# Design review: an antibody Fv against a putative Se/S carrier protein

Target sequence: MTNFYVLFESHTYGMALYRYCRDRNICVRISPTPRAASVCCGMSLLVSPEDIEAVRKCIEESGIAVLKVVELPQQINPKRDIYC

Starting Fv, heavy and light variable domains: VH: EVQLQESGPSLVKPSQTLSLTCSVTGDSVTSEMWSWIRKFPGNKLEYMGYIFFDGGTDYHPSLKSRISITRDTSKNQYYLQLNSVTTEDTATYYCARIGYDYWGQGTSVTVSS VL: DIVLTQSPATLSVTPGDSVSLSCRASQSVGAILHWYQQKSHESPRLLIKYASESISGIPSRFSGSGSGTDFTLSINSVETEDFGMYFCQQDLSSPWTFGGGTKLEIK

Here is the predicted structure of the unmutated complex.
């Protein structure tokens, strides 16, 4: 099972996309950036496979700058994953 | 329902530190982002800074040498400290949860000798 | 810093008129632009989020449009309770900034 991580150059872009998606009832979770994808700030958005296409649409519609979206084996931080 | 209330002094002397408290009910200060905003005479709004869910902060560049935003999760409060104030810091100060309809009522602070 | 320039600074109208308020960003903010109303002695109230999205409890006469750098708040048939200050705000890029405001007043 895999999850997707949306990566950002700064916290403010990550929080902007987080709010944009949550305001549209799209489930995204704030997560530490995985070590394998550490190219930027320590904050990422964790997205399930069933929601990733909706999140890609949010990225396109919002115009928020995203570094990349990576697919990785499931890494769950229970403290952060419960906010969906 | 989320409610925010500012408290602190209404008068501060120049060169002193302005300290304000935002008391939050109905939500945790460790959720999302919490901010301080001020409104100058003449209706100009300035976003001063915010504290993230993980305790990190981001400040307006013009303030970052003298501003500090902190929180106390056991009291569900977050704080503003603004050092070395001048009369130009006279404003109404608001606490707010990130950009939506949750604002405090505001507290008027005058900086005067 | 992203500067938000609002025009006009003051707009004098008669109740029943329809008006448009402008907000221009110094660089693109995509759709991450919000509109607030502030009446005397009140805290700001969110009217429109994400350029054009309505807010529950806000009269339908308020609408927003635009993206990128040019944004408009429209008020169809202004009512007496609508007079006050209107601000645009961006929270895409730090520092988050407000426009200088438009005062809507009775003619």
């Amino acid at each position: 099972m895999t999850n997707f991580y949306v990566l950002f150059e700064s916290h403010t872009y990550g929080m902007a996309l987080y709010r944009y998606c949550r305001d549209r009832n799209i489930c995204v979770r704030i997560s530490p950036t995985p070590r394998a994808a550490s190219v930027c700030c320590g904050m990422s958005l964790l997205v399930s496979p069933e929601d990733i296409e909706a999140v890609r649409k949010c990225i396109e519609e919002s115009g928020i700058a995203v570094l990349k979206v990576v697919e990785l084996p499931q890494q769950i931080n229970p403290k952060r994953d419960i906010y969906c | 329902e989320v409610q925010l209330q500012e408290s602190g002094p209404s008068l501060v002397k120049p060169s002193q530190t302005l300290s304000l408290t935002c008391s939050v009910t109905g939500d945790s200060v460790t959720s999302e982002m919490w901010s301080w905003i001020r409104k100058f005479p003449g209706n100009k709004l300035e976003y001063m800074g915010y504290i993230f869910f993980d305790g990190g902060t981001d400040y307006h560049p013009s303030l970052k040498s003298r501003i500090s935003i902190t929180r106390d999760t056991s009291k569900n409060q977050y704080y503003l400290q603004l050092n070395s104030v001048t009369t130009e810091d006279t404003a109404t100060y608001y606490c707010a949860r990130i950009g939506y309809d949750y604002w405090g009522q505001g507290t008027s602070v005058t900086v005067s000798s | 810093d992203i500067v938000l320039t609002q025009s006009p600074a003051t707009l004098s109208v008669t109740p029943g008129d329809s008006v448009s308020l402008s907000c221009r960003a110094s660089q693109s903010v995509g759709a991450i632009l919000h509109w607030y109303q502030q009446k005397s002695h009140e805290s700001p109230r969110l009217l429109i989020k994400y350029a054009s999205e309505s807010i529950s409890g806000i009269p339908s006469r308020f609408s927003g449009s635009g993206s990128g750098t040019d944004f408009t708040l429209s008020i169809n048939s202004v009512e007496t309770e609508d007079f006050g200050m209107y601000f645009c705000q961006q929270d895409l890029s730090s520092p988050w900034t407000f426009g200088g405001g438009t005062k809507l007043e009775i003619k």

The target is a putative Se/S carrier protein-like domain-containing protein from a Coriobacteriales bacterium, and the sequence may cover just one domain. The site is mainly helical, running from H11 to R24, with strand residues I30 and M43 and a patch from E61 to I64 where a helix gives way to a loop.

Binder residues are marked heavy or light and numbered sequentially along each chain, not by an antibody scheme. Initially, heavy M33, F52 and F53 gather around target M15, while light I32 and L92 rest on target I64. Light D91, K49 and E53 form salt bridges with target R19, D23 and R24, respectively.

All structures and binding effects described here are computed, and none has been measured. Each round is compared with the reference, the best design up to that point.

## Round 1: heavy Y50V + heavy F53W + light Y50R

This combination is expected to reduce affinity sharply. In the reference, light Y50 in CDR-L2 lies against target Y20 and D23 and hydrogen-bonds to both, heavy F53 covers target M15 and I30, and heavy Y50 only grazes target T12. The variant cannot be placed reliably, and no single replacement can be blamed.

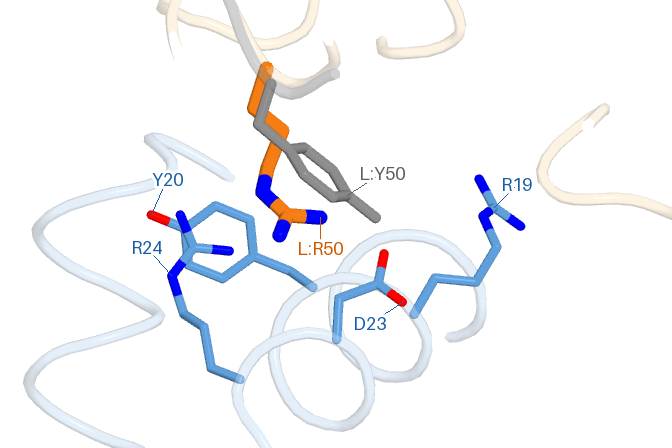
Light Y50R overlaid on the reference pose near target R19, Y20, D23 and R24, with the old side chain gray, the new one orange and target residues blue. Only one of the repeated predictions is pictured each time, with dashes for its possible hydrogen bonds; the text goes by what most predictions agree on, which may be fewer bonds.

## Round 2: heavy Y100E + light I32N + light Y50E

The calculation strongly disfavors these replacements. They remove the hydrophobic contact of light I32 with target I64, the ring of light Y50, and heavy Y100, which brushes target R19 and D23. No dependable binding mode emerges. Added acid near target D23 is a plausible liability, though the effects are not separated.

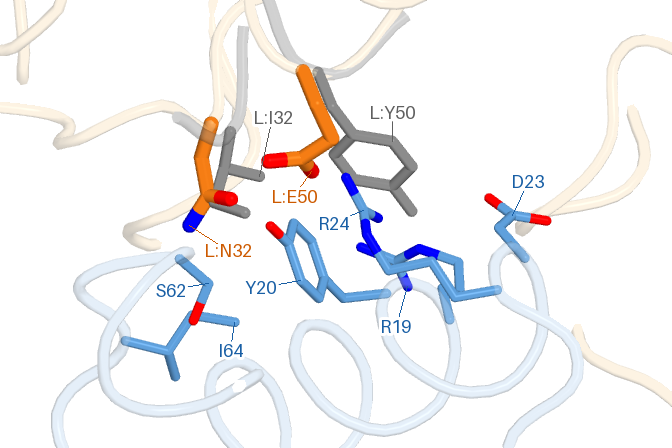
Light Y50E and light I32N overlaid on the reference pose, with target R19, Y20, D23, R24, S62 and I64.

## Round 3: light Y50E

Alone, light Y50E is predicted to be highly damaging. The pose is again uncertain, so this replacement suffices to unsettle the interface. Glutamate probably fails to replace the flat surface resting on target Y20, and it would bring a negative charge toward target D23.

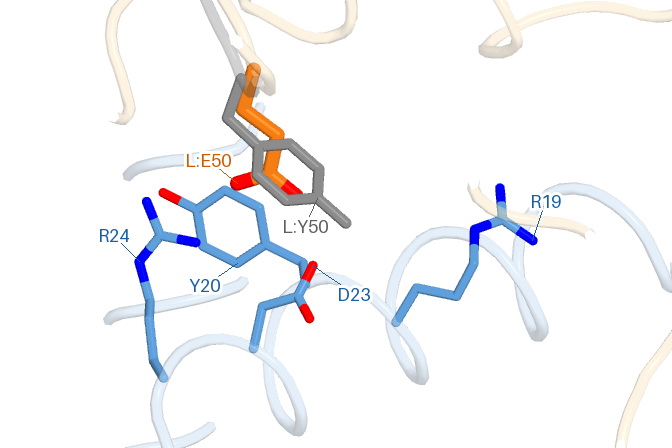
Light Y50E superimposed on the reference pose beside target R19, Y20, D23 and R24.

## Round 4: light I32A

The modelled interaction gets much weaker with light I32A. This CDR-L1 isoleucine sits against target I64, and with alanine the complex has no well-defined arrangement. A methyl group is presumably too short to maintain that hydrophobic contact. The starting design remains the reference.

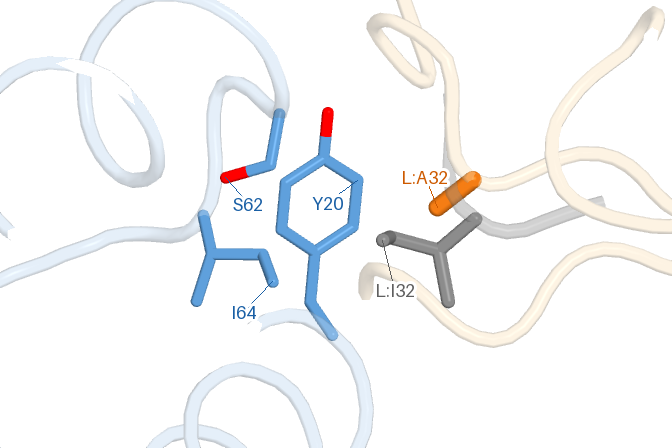
Light I32A with target Y20, S62 and I64.

## Round 5: heavy E32D

Heavy E32D is expected to enhance affinity and enters the reference. The CDR-H1 glutamate skims target Y18 and R19, and aspartate skims only R19, so direct contacts explain little. Elsewhere, heavy M33 gains contact with target R19 and the light L92 backbone hydrogen-bonds to target T12. The shorter acid may let the interface settle more closely.

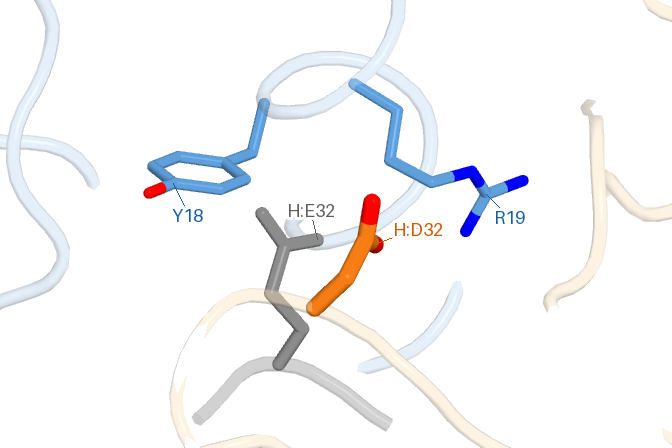
Heavy E32D near target Y18 and R19.

## Round 6: heavy D58E

Heavy D58E is predicted to be tolerated, with essentially no change. The CDR-H2 aspartate has no persistent target contact, and the longer glutamate only just reaches target H11 and T12. The position appears peripheral, and the reference keeps aspartate.

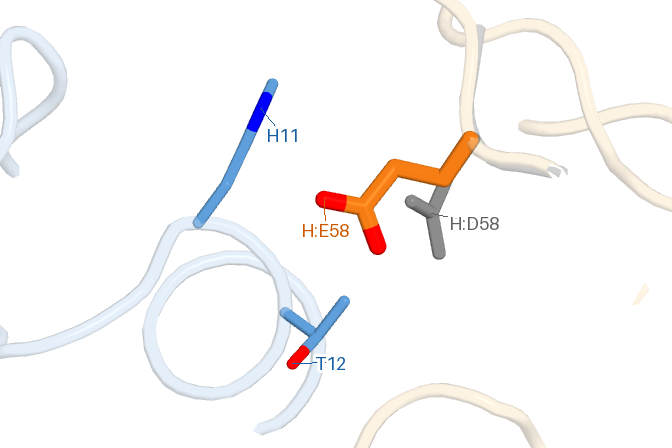
Heavy D58E beside target H11 and T12.

## Round 7: heavy M33K + heavy Y100R + light S94T

Together, these are heavily disfavored by the calculation. Heavy K33 gives up the methionine's contact with target M15. Heavy R100 forms a salt bridge with target D23, but both new positive charges lie close to target R19, and repulsion may outweigh that gain. Light 94 still only brushes target T12. Contact between heavy F52 and target H11 disappears, as does the light L92 hydrogen bond to target T12.

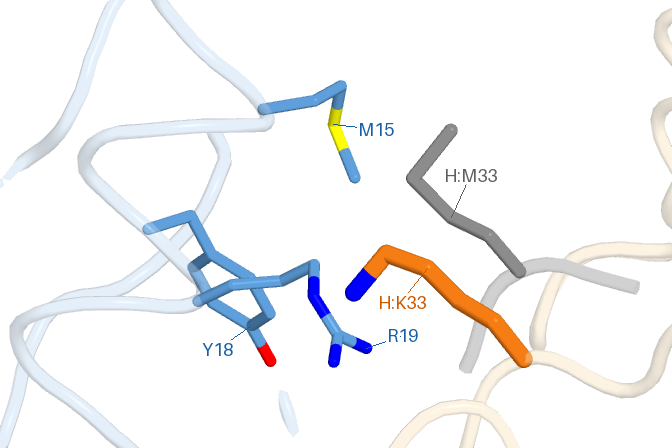
Heavy M33K with target M15, Y18 and R19.

## Round 8: light A31E

A large drop in affinity is expected from light A31E. Alanine nestles against target S62, and their backbones share a hydrogen bond. Glutamate loses this fit and only grazes target Y20, E61 and S62, perhaps because it is too large and faces another acid. Light I32 picks up target Y20, but the contacts gained in round 5 are lost.

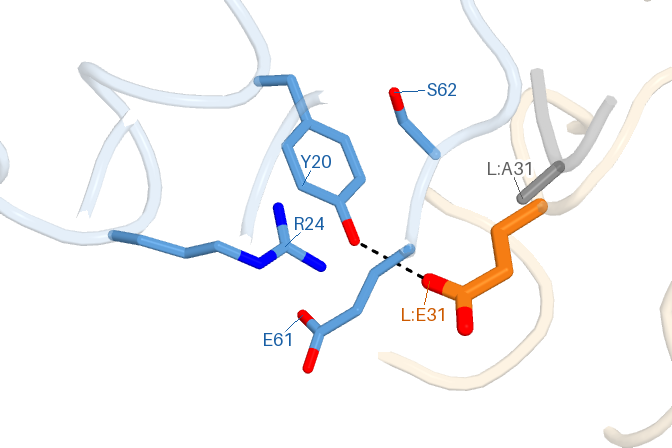
Light A31E among target Y20, R24, E61 and S62.

## Round 9: light W96F

The modelled interaction gets stronger with light W96F, which is carried forward. In the current reference, this CDR-L3 tryptophan makes only marginal contact with target R19. Phenylalanine instead settles against target T12, suggesting that the smaller ring fits better, even though heavy M33 no longer rests on target R19.

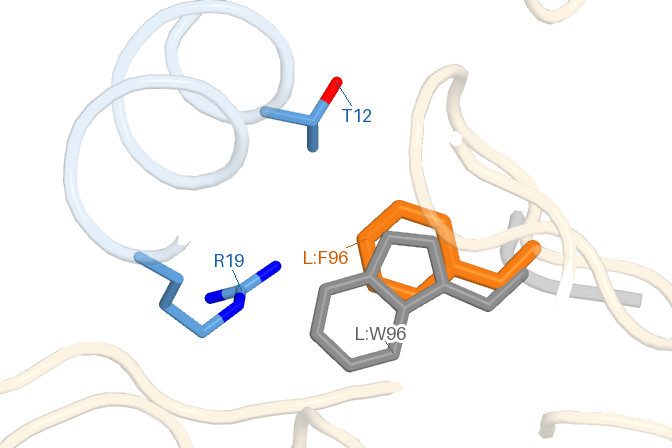
Light W96F with target T12 and R19.

## Round 10: light I32P

Light I32P is disfavored by the calculation. Proline retains contact with target I64, and light A31 gains contact with target Y20, so the contacts do not explain the decline. Proline may restrict the loop or fill the space less well than isoleucine.

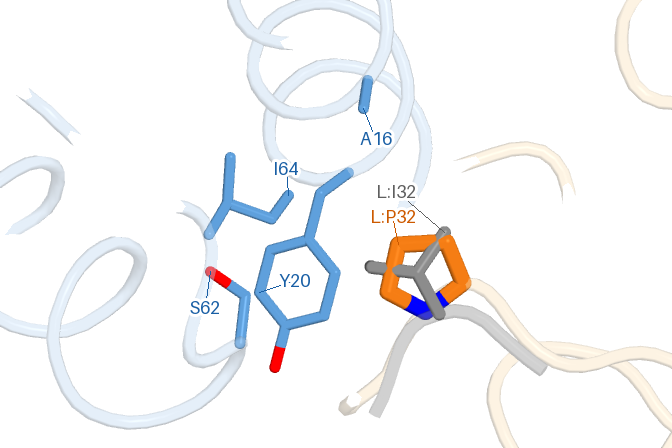
Light I32P near target A16, Y20, S62 and I64.

## Round 11: heavy F53Y + light Y50F + light S93A

This set is predicted to be advantageous, and all three replacements join the reference. Heavy Y53 in CDR-H2 keeps target M15 and I30, lets go of target Y83, and adds packing and a hydrogen bond with target H11. Light F50 still covers target Y20 and D23, without the hydrogen bond to D23. Light 93 remains marginal near target T12 and Y13, while light E53 now lies near the like charge of target D23.

The new bond to target H11 could account for the gain, but no variant isolates it. Set beside rounds 1 and 3, the result suggests that the ring at light 50 matters more than its hydroxyl.

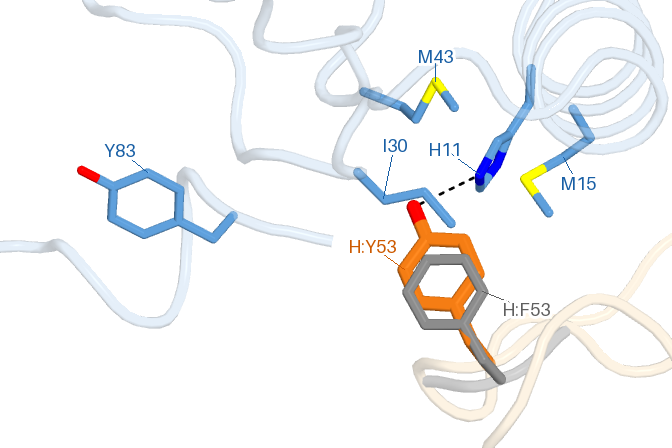
Heavy F53Y with target H11, M15, I30, M43 and Y83.

## Round 12: light G30T

Light G30T is expected to reduce affinity. The CDR-L1 glycine lies lightly against target S62 and G63. Threonine contacts G63 and hydrogen-bonds to the S62 backbone, but neighboring light A31 loses its packing against S62. The added side chain seems to cost more in loop fit than it contributes.

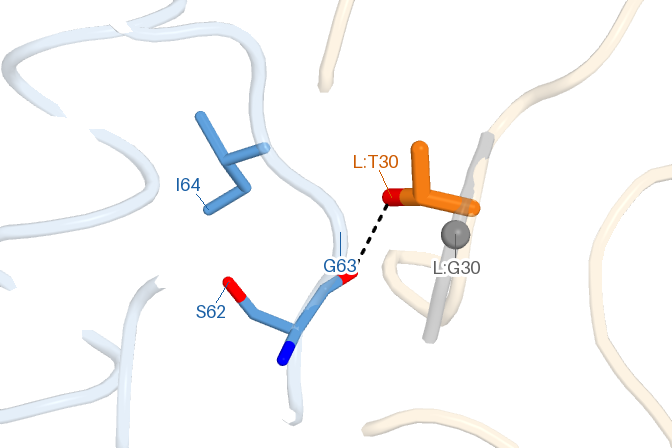
Light G30T beside target S62, G63 and I64.

## Round 13: light G30H

With light G30H, the modelled interaction becomes far weaker. Histidine rests on target G63 and hydrogen-bonds to its backbone, where glycine made little contact. However, light A31 loses both its packing and its backbone bond with target S62. A salt bridge present in the reference, from heavy D32 to target R19, also breaks, suggesting that the disturbance spreads across the interface.

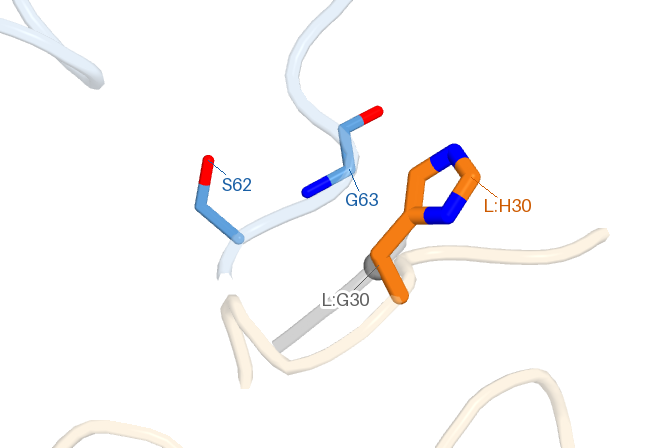
Light G30H with target S62 and G63.

## Round 14: light L92G

The calculation disfavors light L92G by a wide margin. This CDR-L3 leucine spans target Y13 and I64 while its backbone bonds to target T12, and glycine preserves only glancing contact. Light D91 loses its backbone bond to target R19, and light F50 leaves target D23. Heavy Y50 gains a hydrogen bond to target T12 and light E53 moves away from D23, apparently too little to compensate. Leucine probably both fills space and steadies the loop.

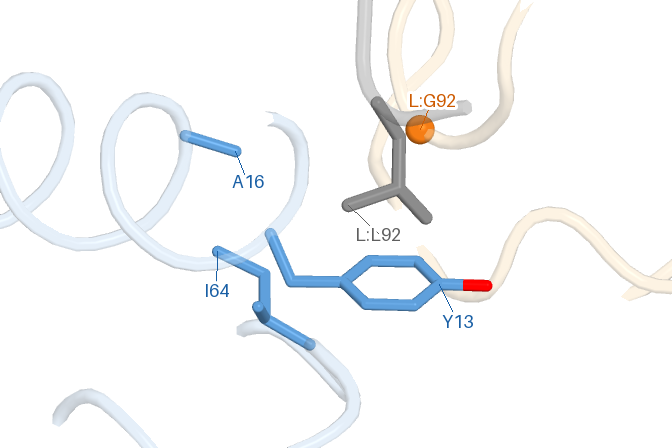
Light L92G near target Y13, A16 and I64.

## Round 15: light G30K

Light G30K is predicted to be severely damaging. Lysine reaches target G63, but the binder shifts, light A31 loses its hold on target S62, and heavy Y53 leaves target M15. Every side chain tried at light 30 disturbs light A31, which suggests that glycine allows the loop its close approach.

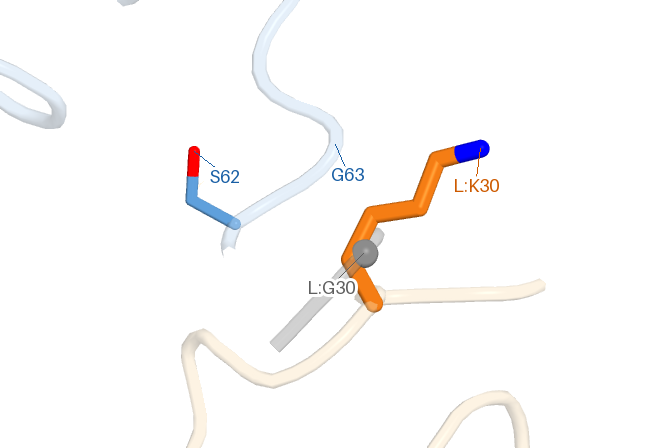
Light G30K next to target S62 and G63.

## Round 16: light I32M

The modelled interaction weakens with light I32M. Methionine keeps target I64 and also reaches target A16, but the backbone bond from light L92 to target T12 is lost. Taken with alanine and proline, this suggests that isoleucine's size and branched shape matter beyond simply touching I64.

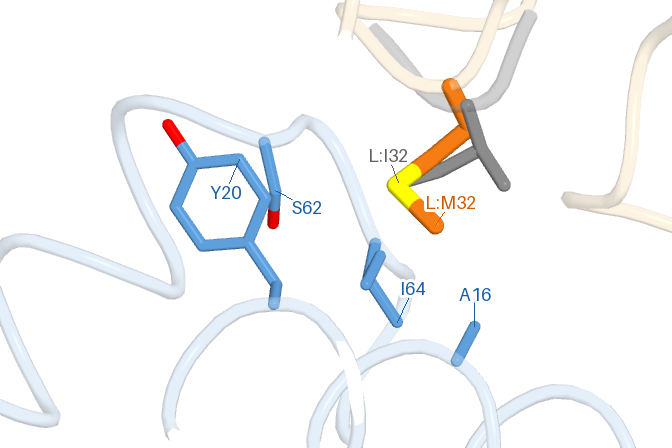
Light I32M with target A16, Y20, S62 and I64.

## Round 17: light F96N

Light F96N is expected to reduce affinity substantially. Phenylalanine rests on target T12, whereas asparagine has no lasting target contact, and heavy Y53 also slips off target M15. The position seems to need nonpolar bulk, with phenylalanine fitting better than either the larger tryptophan or the small amide.

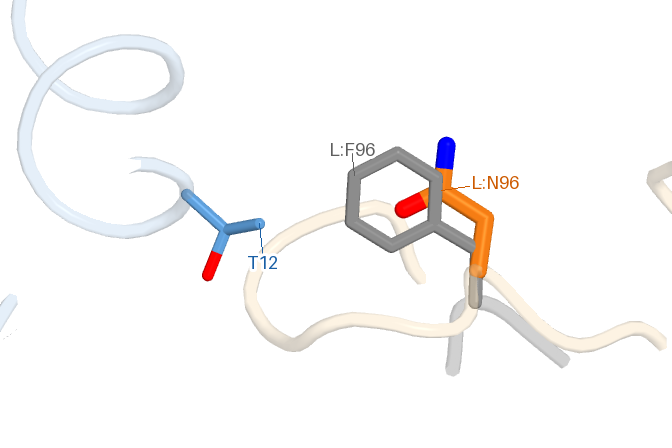
Light F96N near target T12.

## Round 18: heavy I98G + light D91E + light L92V

These replacements are predicted to be very damaging in combination. Light E91 keeps the salt bridge with target R19 but loses the backbone hydrogen bond. Light V92 retains target Y13 while giving up target I64 and the bond to target T12. Heavy 98 only grazes target R19 before and after. The CDR-L3 losses are a likely cause, though individual contributions are unresolved.

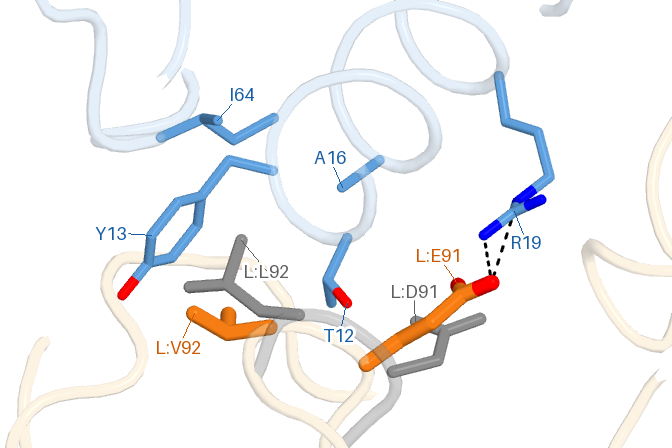
Light L92V and light D91E with target T12, Y13, A16, R19 and I64.

## The final design

The best design is the reference from round 11, carrying heavy E32D + heavy F53Y + light Y50F + light S93A + light W96F. It is strongly favored over the start by the calculation, and its interface is predicted with confidence.

Final Fv sequence: VH: EVQLQESGPSLVKPSQTLSLTCSVTGDSVTSDMWSWIRKFPGNKLEYMGYIFYDGGTDYHPSLKSRISITRDTSKNQYYLQLNSVTTEDTATYYCARIGYDYWGQGTSVTVSS VL: DIVLTQSPATLSVTPGDSVSLSCRASQSVGAILHWYQQKSHESPRLLIKFASESISGIPSRFSGSGSGTDFTLSINSVETEDFGMYFCQQDLASPFTFGGGTKLEIK

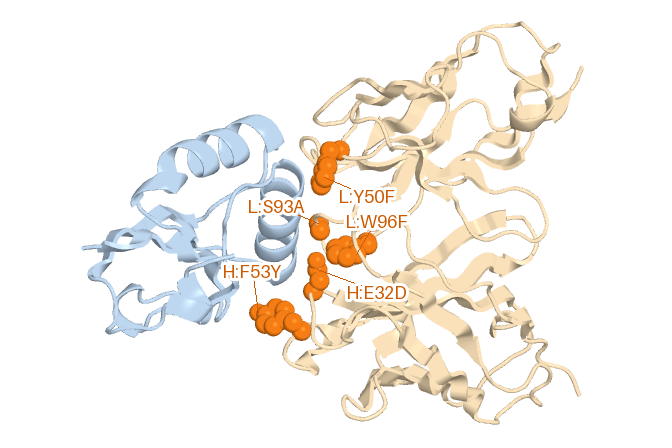
The whole final complex, with the target pale blue, the binder pale orange and side chains that differ from the start as orange spheres.

## What this target wants

The predictions favor closely fitted nonpolar surfaces along the helix: methionine at heavy 33 and aromatic rings at heavy 52 and 53 around target H11, M15 and I30, phenylalanine at light 96 against target T12, and a ring at light 50 over target Y20. Tyrosine at heavy 53 and phenylalanine at light 50 are supported as part of a combination. Target I64 is best served by isoleucine at light 32 and leucine at light 92.

Around target R19, the calculation prefers aspartates at heavy 32 and light 91, and a combination adding positive charge nearby fares poorly. Light K49 and E53 supply salt bridges to target D23 and R24, and heavy Y100 hydrogen-bonds to target R22. The like-charge pairs that remain, heavy R97 with target R22 and light E53 with target D23, are untested.

Near target S62, the predictions favor glycine at light 30 and alanine at light 31, preserving the backbone hydrogen bond. They argue against bulk in that loop, charge at light 50, trimming the hydrophobic side chains at light 32, 92 and 96, and any new contact that displaces a well-seated neighbor.